# Nanobody mutations against a nuclear transport factor 2 family protein

The target is a nuclear transport factor 2 family protein from Oceanospirillales. Structures and binding effects alike are computed, the latter from a structure prediction model's scoring of the interface; nothing here is measured.

Target sequence: MTSIENAVNNLQVLCRAGNVDKLQAECFTPQAMICGEGAPGIASGEATIREVLGYVLEATPNLSISITQAQEITPSVVSTWLQWSCPSDEGPIEFRSLAVWKKVDETWKIVSDMYGLGRF

Starting nanobody, numbered sequentially from its first residue: QVQLVESGGGLVQAGGSLRLSCAASGSISSFNRVGWYRQAPGKQRELVAAIHNTGARKYADSVKGRFTISRDNAKNTVYLQMNSLKPGDTAVYYCNLKQFGVQGAEDYWGQGTQVTVSS

The two are predicted to dock like this:
């Protein structure tokens, strides 16, 4: 059984590797929903989620992810308050998210994520 | 609906500079990515430079160090500063506004501006 800390680390590893298809398959449920700062609505559907993930990877190369807080809602549902950071020529780009994870076949996958610019 | 009008293209000698502008008829601050593409005759349209709503910039390898993308959200304008121009930079340049995460969303494209670099 993978801990939520290991799941977040795997998310970071897959984001840094840059393979959108593998990132989506391993870290997100097919029914995942994502909303980012400035987006006109909630993204859903596998093709749309893939597009959002591709954008995130393009916009934040060499990112790191840390857990600011985690909350067990049930034994199979956890929320994580994540701090994301990546270096840039103009200083670190930082954004933060709330991710809700569900246990699927002994692994944790994101079912919902909302993110925006800034730090906790 | 947003309309985009490019300007600043023209004929320039190799080694010269041009600054392209893209005026939008509406707010550009709500778009995830603003960018410049180019298309030379007989080639596919390629990304030249992009600036993301995070502030991150991306450039094609062939233009790194020579081109700079910027934006002025108050003026709803996107810029491309092109220095040290080469004949291989000859193309029609298009600006583009893109939103990710909206099902069925359309990209907005300008009509393009010709850049011709003479040797």
């Amino acid at each position: 059984m993978t801990s939520i800390e290991n799941a977040v680390n795997n998310l970071q590893v897959l984001c840094r590797a840059g393979n959108v298809d593998k990132l989506q398959a391993e870290c997100f449920t097919p029914q995942a929903m994502i909303c980012g700062e400035g987006a006109p609505g909630i993204a859903s559907g596998e093709a749309t989620i893939r597009e959002v993930l591709g954008y995130v990877l393009e916009a934040t190369p060499n990112l790191s992810i840390s857990i600011t807080q985690a909350q067990e809602i049930t034994p199979s549902v956890v929320s994580t308050w994540l701090q994301w950071s990546c270096p840039s020529d103009e200083g670190p780009i930082e954004f933060r998210s709330l991710a809700v994870w569900k246990k699927v076949d002994e692994t944790w996958k994101i079912v919902s994520d909302m993110y925006g610019l800034g730090r906790f | 609906q947003v309309q985009l009008v490019e300007s600043g293209g023209g004929l320039v000698q190799a080694g010269g500079s041009l600054r392209l502008s893209c005026a939008a008829s509406g707010s550009i601050s709500s778009f995830n990515r603003v960018g410049w593409y180019r298309q030379a005759p007989g080639k596919q349209r390629e990304l030249v430079a992009a600036i993301h709503n995070t502030g991150a910039r991306k450039y094609a390898d062939s233009v790194k160090g020579r081109f700079t993308i910027s934006r002025d959200n108050a003026k709803n304008t996107v810029y491309l500063q092109m220095n040290s121009l080469k004949p291989g930079d000859t193309a029609v340049y298009y600006c583009n506004l893109k939103q990710f995460g909206v099902q069925g969303a359309e990209d907005y494209w300008g009509q393009g501006t010709q850049v011709t670099v003479s040797s």

## Round 1: H52S and G101K

The reference is the starting nanobody. H52S shortens a side chain in CDR2, and G101K adds a long, positively charged one in CDR3. The double mutant scores below the reference, which is kept. Neither the reference nor the mutant is placed reliably on the target, so no contact can be assigned to either position. The result counts against the pair, without showing which mutation matters more.

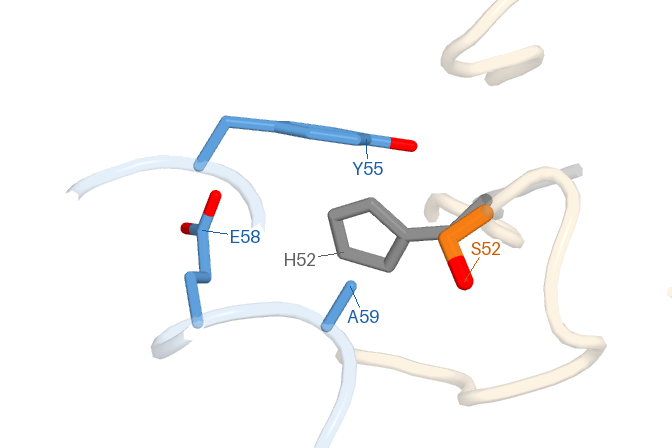
Close-up of H52S, with the old side chain in gray, the new one in orange and target residues Y55, E58 and A59 in blue. Only one of the repeated predictions is pictured each time, with dashes for its possible hydrogen bonds; the text follows the consensus of the predictions, so the two can differ.

## Round 2: H52I and K58Y

Both mutations are in CDR2 of the same starting reference. H52I replaces an aromatic, polar side chain with an aliphatic one, and K58Y exchanges a positive charge for an aromatic ring. The predicted effect is negative, and the reference stays. The model again gives no dependable placement before or after the change, so the contacts offer no explanation.

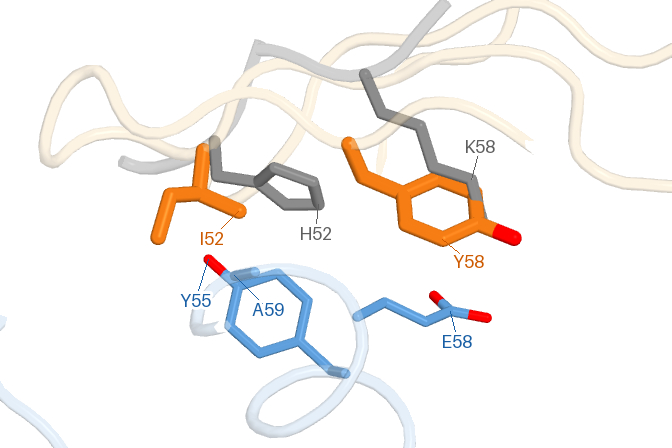
Close-up of H52I and K58Y, with target residues Y55, E58 and A59.

## Round 3: R33L, R57T, K58Y and G101E

This round changes four residues of the starting reference: R33L in CDR1, R57T and K58Y in CDR2, and G101E in CDR3. Predicted binding is weaker, and the reference is unchanged. With no trustworthy interface on either side of the comparison, the individual contributions stay hidden. One plausible factor is charge: three positive side chains disappear and a negative one arrives, while the target's sequence is rich in acidic residues.

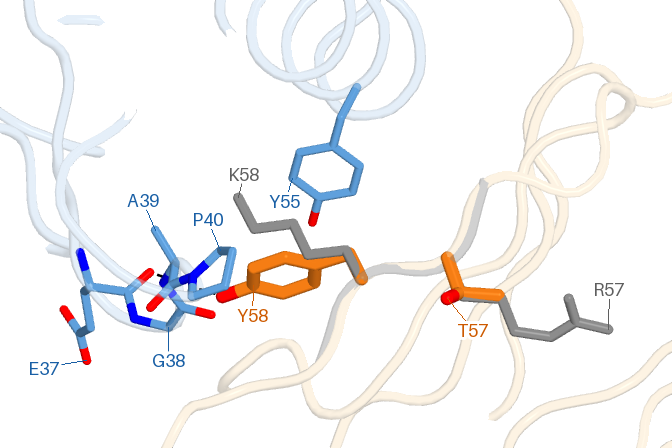
Close-up of K58Y and R57T, with the old binder laid onto the new pose and target residues E37, G38, A39, P40 and Y55.

## Round 4: H52D and N53I

These neighboring CDR2 mutations give position 52 a negative charge and turn the polar asparagine at 53 into a greasy isoleucine. The double mutant is inferior by the score, so the starting nanobody remains the reference. Its placement is still uncertain, as is the mutant's. The contacts therefore cannot say whether the new charge, the lost polarity or both account for the drop.

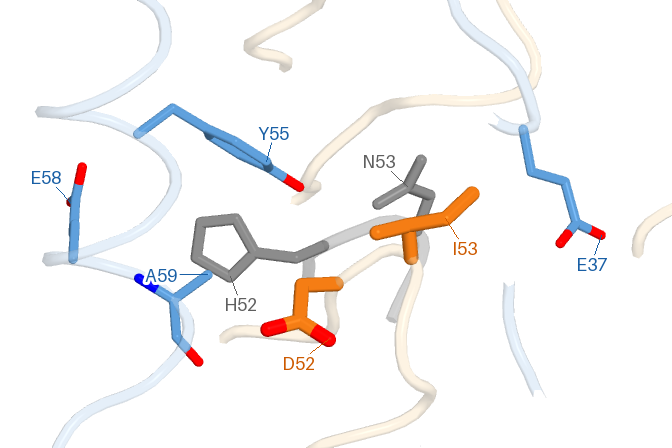
Close-up of H52D and N53I, with target residues E37, Y55, E58 and A59.

## Round 5: N32Y

N32Y puts a large aromatic side chain in CDR1 where the starting reference has a small polar one. The score hardly moves, and the reference is retained. Since this is a single mutation, the neutral result belongs to position 32 alone. What the residue does at the interface is unknown, because neither version is placed with confidence.

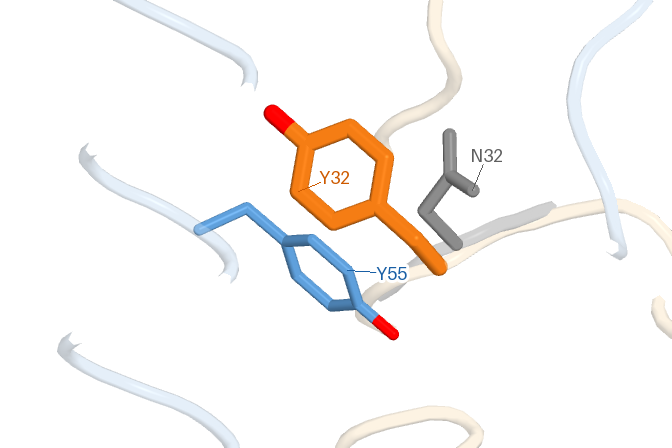
Close-up of N32Y, with target residue Y55.

## Round 6: T54V and A56R

Two CDR2 residues of the starting nanobody change together: T54V swaps a hydroxyl-bearing side chain for a purely hydrophobic one, and A56R adds a long, positively charged one. The double mutant scores above the reference and replaces it.

An interface can now be described. V54 rests against the target's I93 and L117, both hydrophobic, which probably suits valine. R56 reaches P61 and I93, and its side chain hydrogen-bonds to the backbone of E58. The contacts of T54 and A56 were never resolved, and the two mutations are not separated, so the gain belongs to the pair.

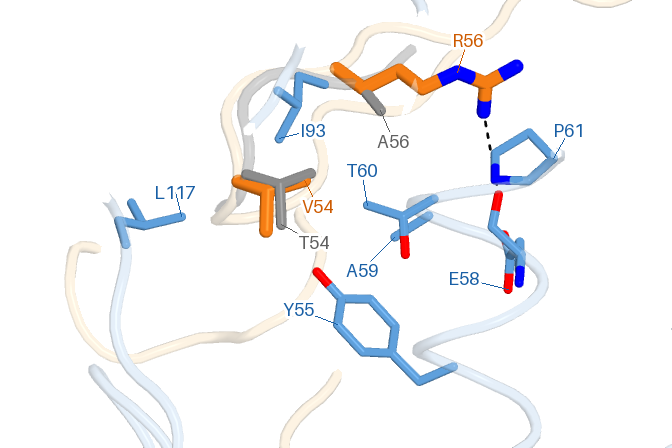
Close-up of T54V and A56R, with target residues Y55, E58, A59, T60, P61, I93 and L117.

## Round 7: R57K

In the new reference, which carries V54 and R56, R57K exchanges one positively charged CDR2 side chain for another. The predicted effect is negligible, and arginine stays in the reference. R57 only grazes the target's E90, and K57 makes no lasting contact at all. Little is lost because little was there, and the positive charge is preserved.

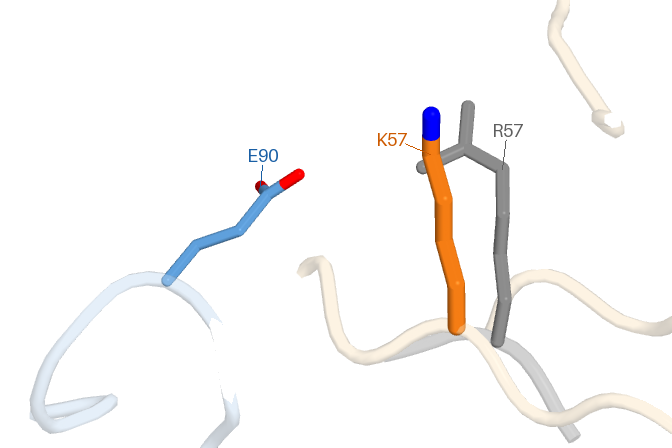
Close-up of R57K, with target residue E90.

## Round 8: R56F and R57H

Here both CDR2 arginines of the reference are replaced by ring-bearing side chains, R56F and R57H. Predicted binding is weaker, and the reference stands. R56 had hydrogen-bonded to the backbone of E58 and lain against P61 and I93, whereas R57 had only a marginal contact with E90. With both replaced, the model no longer places the nanobody reliably. Phenylalanine's side chain cannot form the hydrogen bond that R56 made, a likely part of the loss, though R57H was never tested apart from it.

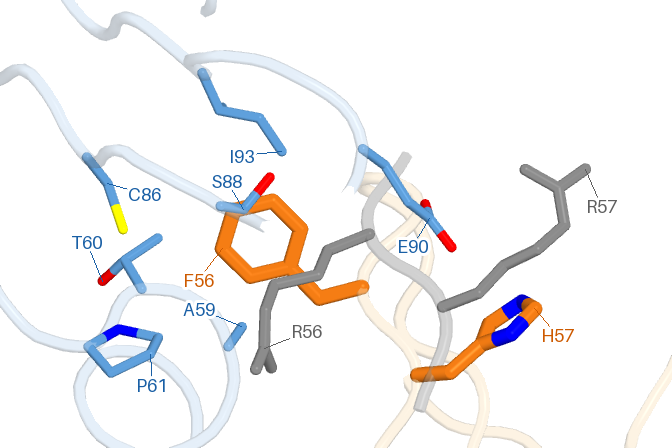
Close-up of R56F and R57H, with target residues A59, T60, P61, C86, S88, E90 and I93.

## Round 9: H52F and R56V

H52F and R56V make two CDR2 positions of the reference more hydrophobic. By the score, the double mutant is neither superior nor inferior, and the reference is kept.

H52 touches Y55, E58 and A59 and hydrogen-bonds to E58; F52 keeps the three contacts but not the bond. V56 still meets I93, yet gives up P61 and the hydrogen bond to the E58 backbone. Elsewhere, K58 gains a hydrogen bond to that same backbone, while V54 loses I93 and Q99 loses P40. Gains and losses may roughly cancel.

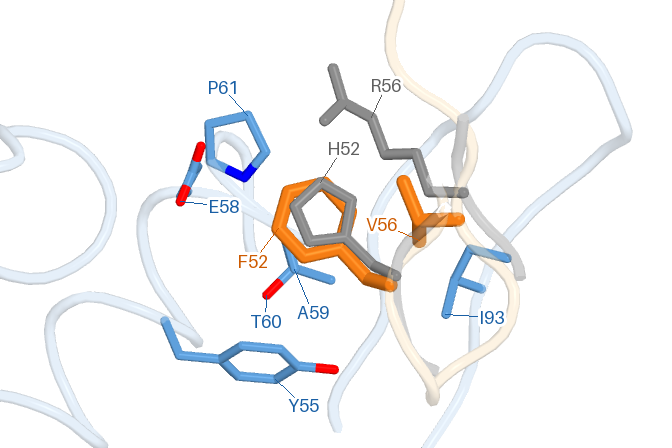
Close-up of H52F and R56V, with target residues Y55, E58, A59, T60, P61 and I93.

## Round 10: F100I

F100I trades an aromatic side chain in CDR3 for a smaller, branched aliphatic one. The mutant is superior by the score and becomes the reference. F100 lies against the target's E51 and Y55; I100 keeps both and adds V52, an aliphatic neighbor that probably favors the isoleucine. The backbone of G104, further along the same loop, also gains a hydrogen bond to T48.

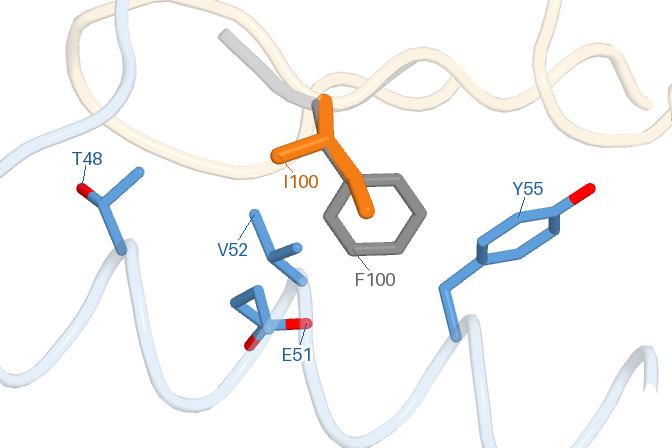
Close-up of F100I, with target residues T48, E51, V52 and Y55.

## Round 11: D107E

D107E lengthens an acidic CDR3 side chain by one carbon and keeps its charge. The predicted effect is positive, and E107 enters the reference. Neither D107 nor E107 has a lasting contact with the target, so the residue's own contacts do not explain the gain. Two backbone hydrogen bonds appear elsewhere, from V54 to Y55 and between V102 and the backbone of S44, but how the mutation would bring them about is unclear.

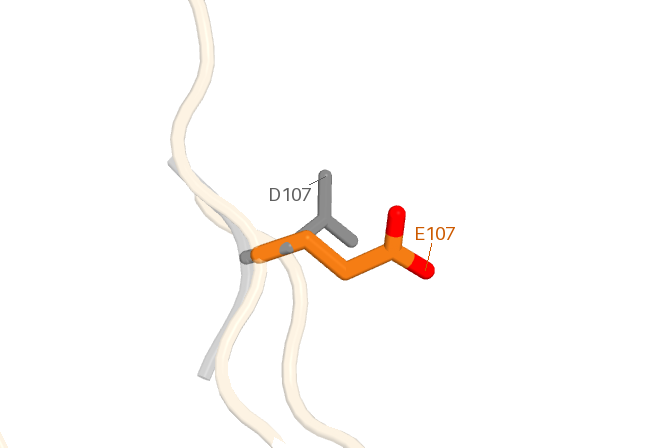
Close-up of D107E, with no target residue near enough to be drawn.

## Round 12: R33N

In CDR1, R33N replaces a long, positively charged side chain with a short, neutral one. Predicted binding is weaker than for the reference, which keeps its arginine. R33 forms a salt bridge with the target's E58. N33 cannot, and instead contacts and hydrogen-bonds to Y55.

Other residues shift too. N53 and R56 gain contacts with Y55 and A59, and the G101 backbone gains a hydrogen bond to E51, but hydrogen bonds from H52 to E58 and from N53 and the V54 backbone to Y55 disappear. Loss of the charge pairing is the likeliest reason for the lower score.

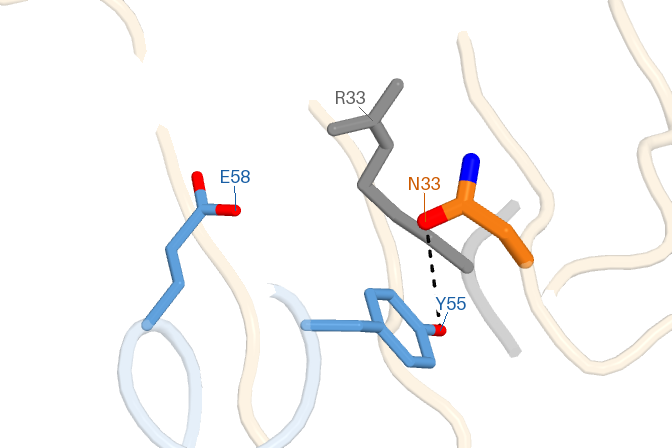
Close-up of R33N, with target residues Y55 and E58.

## Round 13: I100F

I100F restores the aromatic side chain at this CDR3 position, now beside E107. The mutant scores below the reference, so isoleucine stays. I100 touches E51, V52 and Y55, while F100 keeps only Y55. K98 also loses its salt bridge with E51, the V54 backbone its hydrogen bond to Y55, and V102 its contact with G41. Taken with the opposite exchange at this position, the result suggests that the smaller aliphatic side chain fits better here.

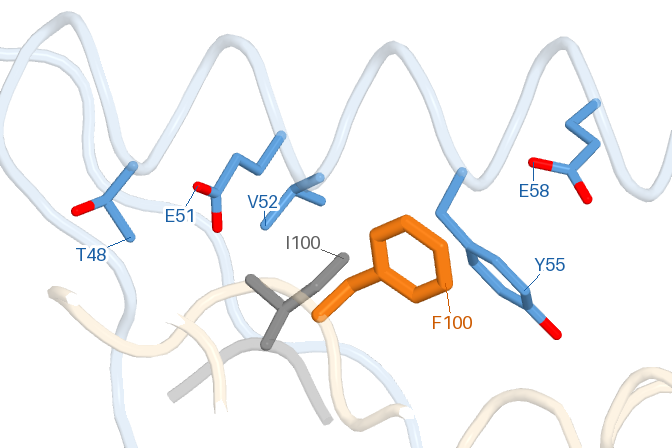
Close-up of I100F, with target residues T48, E51, V52, Y55 and E58.

## Round 14: G104Q

G104Q gives a CDR3 glycine a sizable polar side chain. The mutant scores far below the reference, which is retained. G104 had offered a backbone hydrogen bond to T48, and Q104 has no stable contact. V102 gains P40, but N32 loses Y55, H52 its hydrogen bond to E58, and the V54 backbone its bond to Y55. The added bulk probably disturbs a spot where glycine, with no side chain, is accommodated.

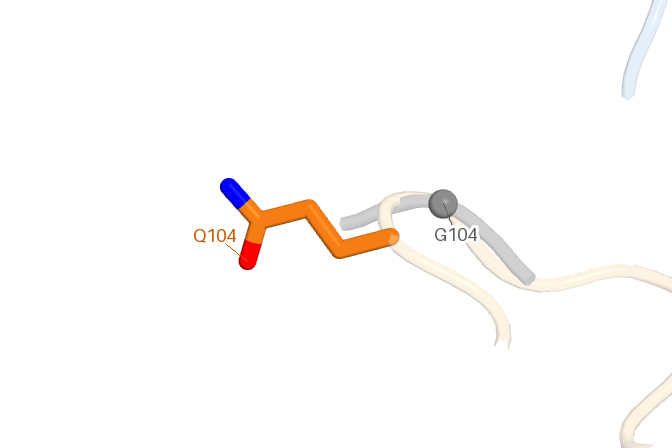
Close-up of G104Q, with the old binder laid onto the new pose and no target residue near enough to be drawn.

## Round 15: S30R

S30R replaces a small CDR1 side chain with a long, positively charged one. The predicted effect is strongly negative, and serine remains in the reference. S30 only brushes G38 and P40, yet R30 finds no replacement contact. V102 picks up P40, while H52 loses its hydrogen bond to E58, K98 its salt bridge with E51, and I100 its contact with V52. Arginine is probably too large for this site.

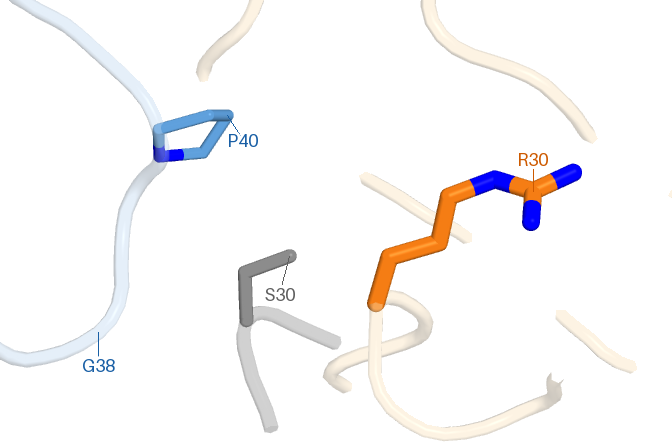
Close-up of S30R, with target residues G38 and P40.

## Round 16: F31L and H52F

F31L, in CDR1, exchanges an aromatic side chain for a smaller aliphatic one, and H52F, in CDR2, makes the residue fully hydrophobic. The pair scores above the reference and takes its place.

F31 had no stable contact, whereas L31 meets V52, Y55 and Y115. F52 gives up histidine's hydrogen bond to E58 but lies against Y55, E58 and A59. S29 gains P40, and S30 now hydrogen-bonds to the backbones of E37 and G38. In exchange, N32 loses its contact with Y55, and N53 its hydrogen bonds there. Extra hydrophobic contact may outweigh the lost polar ones, but the two mutations are not separated.

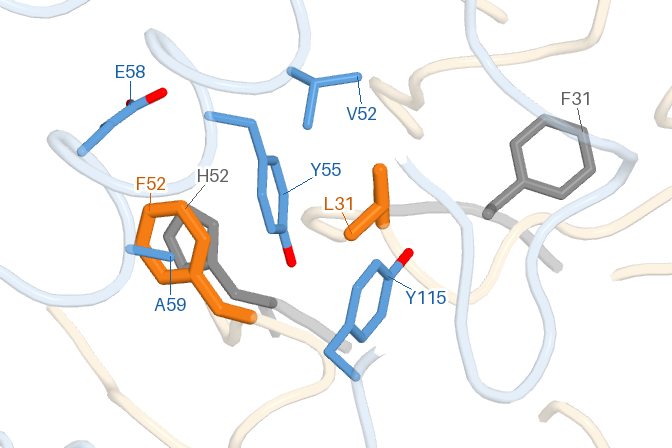
Close-up of H52F and F31L, with target residues V52, Y55, E58, A59 and Y115.

## Round 17: L31K

L31K turns the reference's new CDR1 leucine into a charged lysine. The score is essentially level, and leucine is kept. This is surprising from the residue's own contacts, since K31 loses V52, Y55 and Y115 and gains nothing lasting. S29 and S30 also lose their contacts with P40, E37 and G38. N32, however, now reaches G38 and Y55 and hydrogen-bonds to the G38 backbone, which may make up the difference.

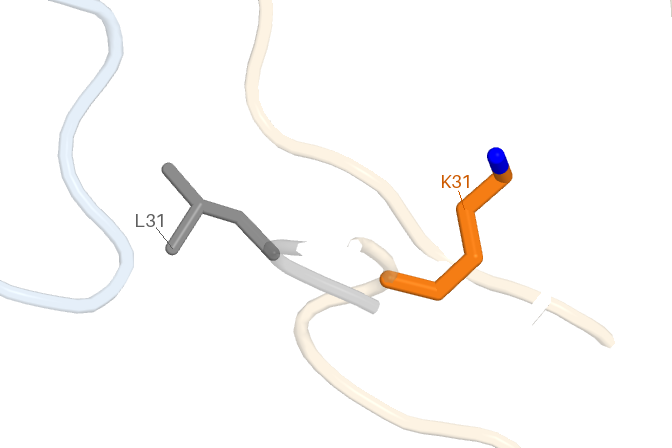
Close-up of L31K, with the old binder laid onto the new pose and no target residue near enough to be drawn.

## Round 18: S29Y and V102P

S29Y introduces an aromatic ring in CDR1, and V102P places a proline in CDR3. Predicted binding is stronger, and the double mutant becomes the reference. Both positions touch the target's P40 before and after the change, so the list of contacts does not account for the gain. Tyrosine offers P40 a larger surface than serine, which may help, but the share owed to V102P is unknown.

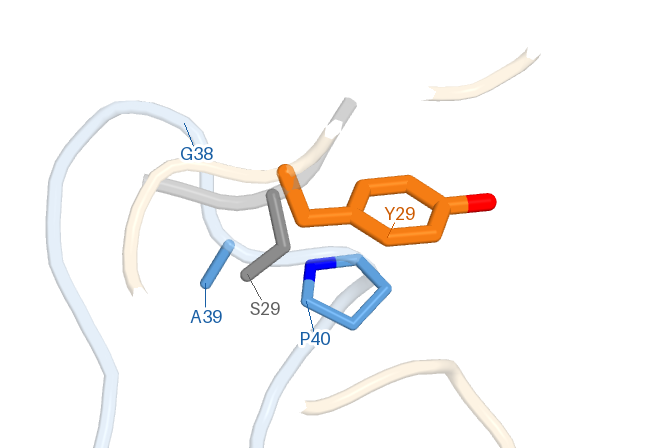
Close-up of S29Y, with target residues G38, A39 and P40.

## Round 19: N32S, R33K, N53G and R57K

Four mutations come together: N32S and R33K in CDR1, N53G and R57K in CDR2. The combination is superior by the score and is carried forward as the reference.

Much is conserved. S32 keeps the backbone hydrogen bond to Y55 that N32 made, and K33 keeps the salt bridge with E58. G53 gains a backbone hydrogen bond to Y55, where N53 had only a faint contact. K57 still lies against E90 and now forms a salt bridge with it. R56 adds A59, and S30 gains a hydrogen bond to Y115 while losing one to the G38 backbone; A105 no longer rests against E51. The new charge pairing at E90 may contribute, but no single mutation can be credited.

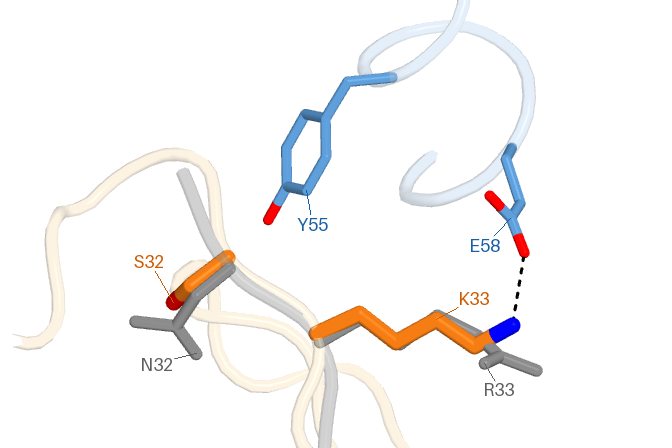
Close-up of R33K and N32S, with target residues Y55 and E58.

## The final design

The last reference is the best design overall, and it scores far above the starting nanobody, with a confidently predicted interface.

Final sequence: QVQLVESGGGLVQAGGSLRLSCAASGSIYSLSKVGWYRQAPGKQRELVAAIFGVGRKKYADSVKGRFTISRDNAKNTVYLQMNSLKPGDTAVYYCNLKQIGPQGAEEYWGQGTQVTVSS

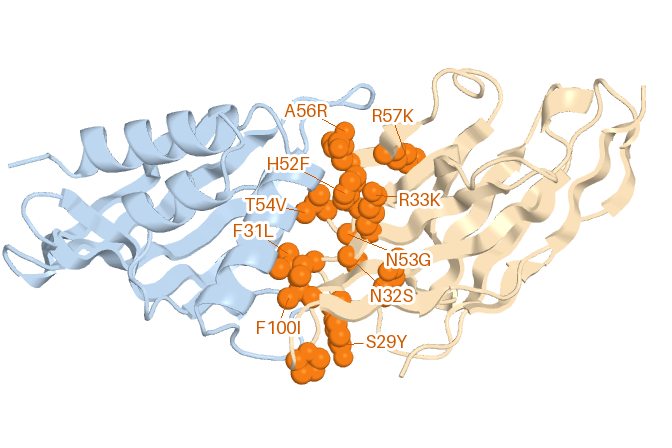
The whole final complex, with the target in pale blue, the binder in pale orange and the side chains that differ from the start as orange spheres.

## What this target wants from a binder

The predictions favor positive charge opposite the target's acidic residues. Position 33 needs a lysine or arginine to pair with E58; neutral asparagine scores lower. Position 57 also suits a basic side chain facing E90, although lysine and arginine scored alike when compared directly. At 56, arginine reaches the E58 backbone, P61 and I93, and valine was tolerated only alongside H52F.

Hydrophobic side chains suit the surface between these charges. Isoleucine is preferred to phenylalanine at 100, in both directions of exchange. Valine at 54 meets I93 and L117, and phenylalanine at 52 covers Y55 and A59, but neither was tested alone. Leucine at 31 makes good contacts, yet lysine scores about the same. Tyrosine at 29 and proline at 102 both face P40, with their separate merits unresolved.

Small residues matter too. Serine at 30 and glycine at 104 are best left alone, since a bulky replacement at either costs a great deal in the predictions. Positions 32 and 53 contact Y55 through their backbones, so small side chains suffice there.

The clearest things to avoid are losing the charge at 33, adding bulk at 30 or 104, and returning an aromatic ring to 100. Warnings about serine, isoleucine or aspartate at 52, tyrosine at 58, and a charged residue at 101 are weaker, because each was seen only in combination and without a reliable pose.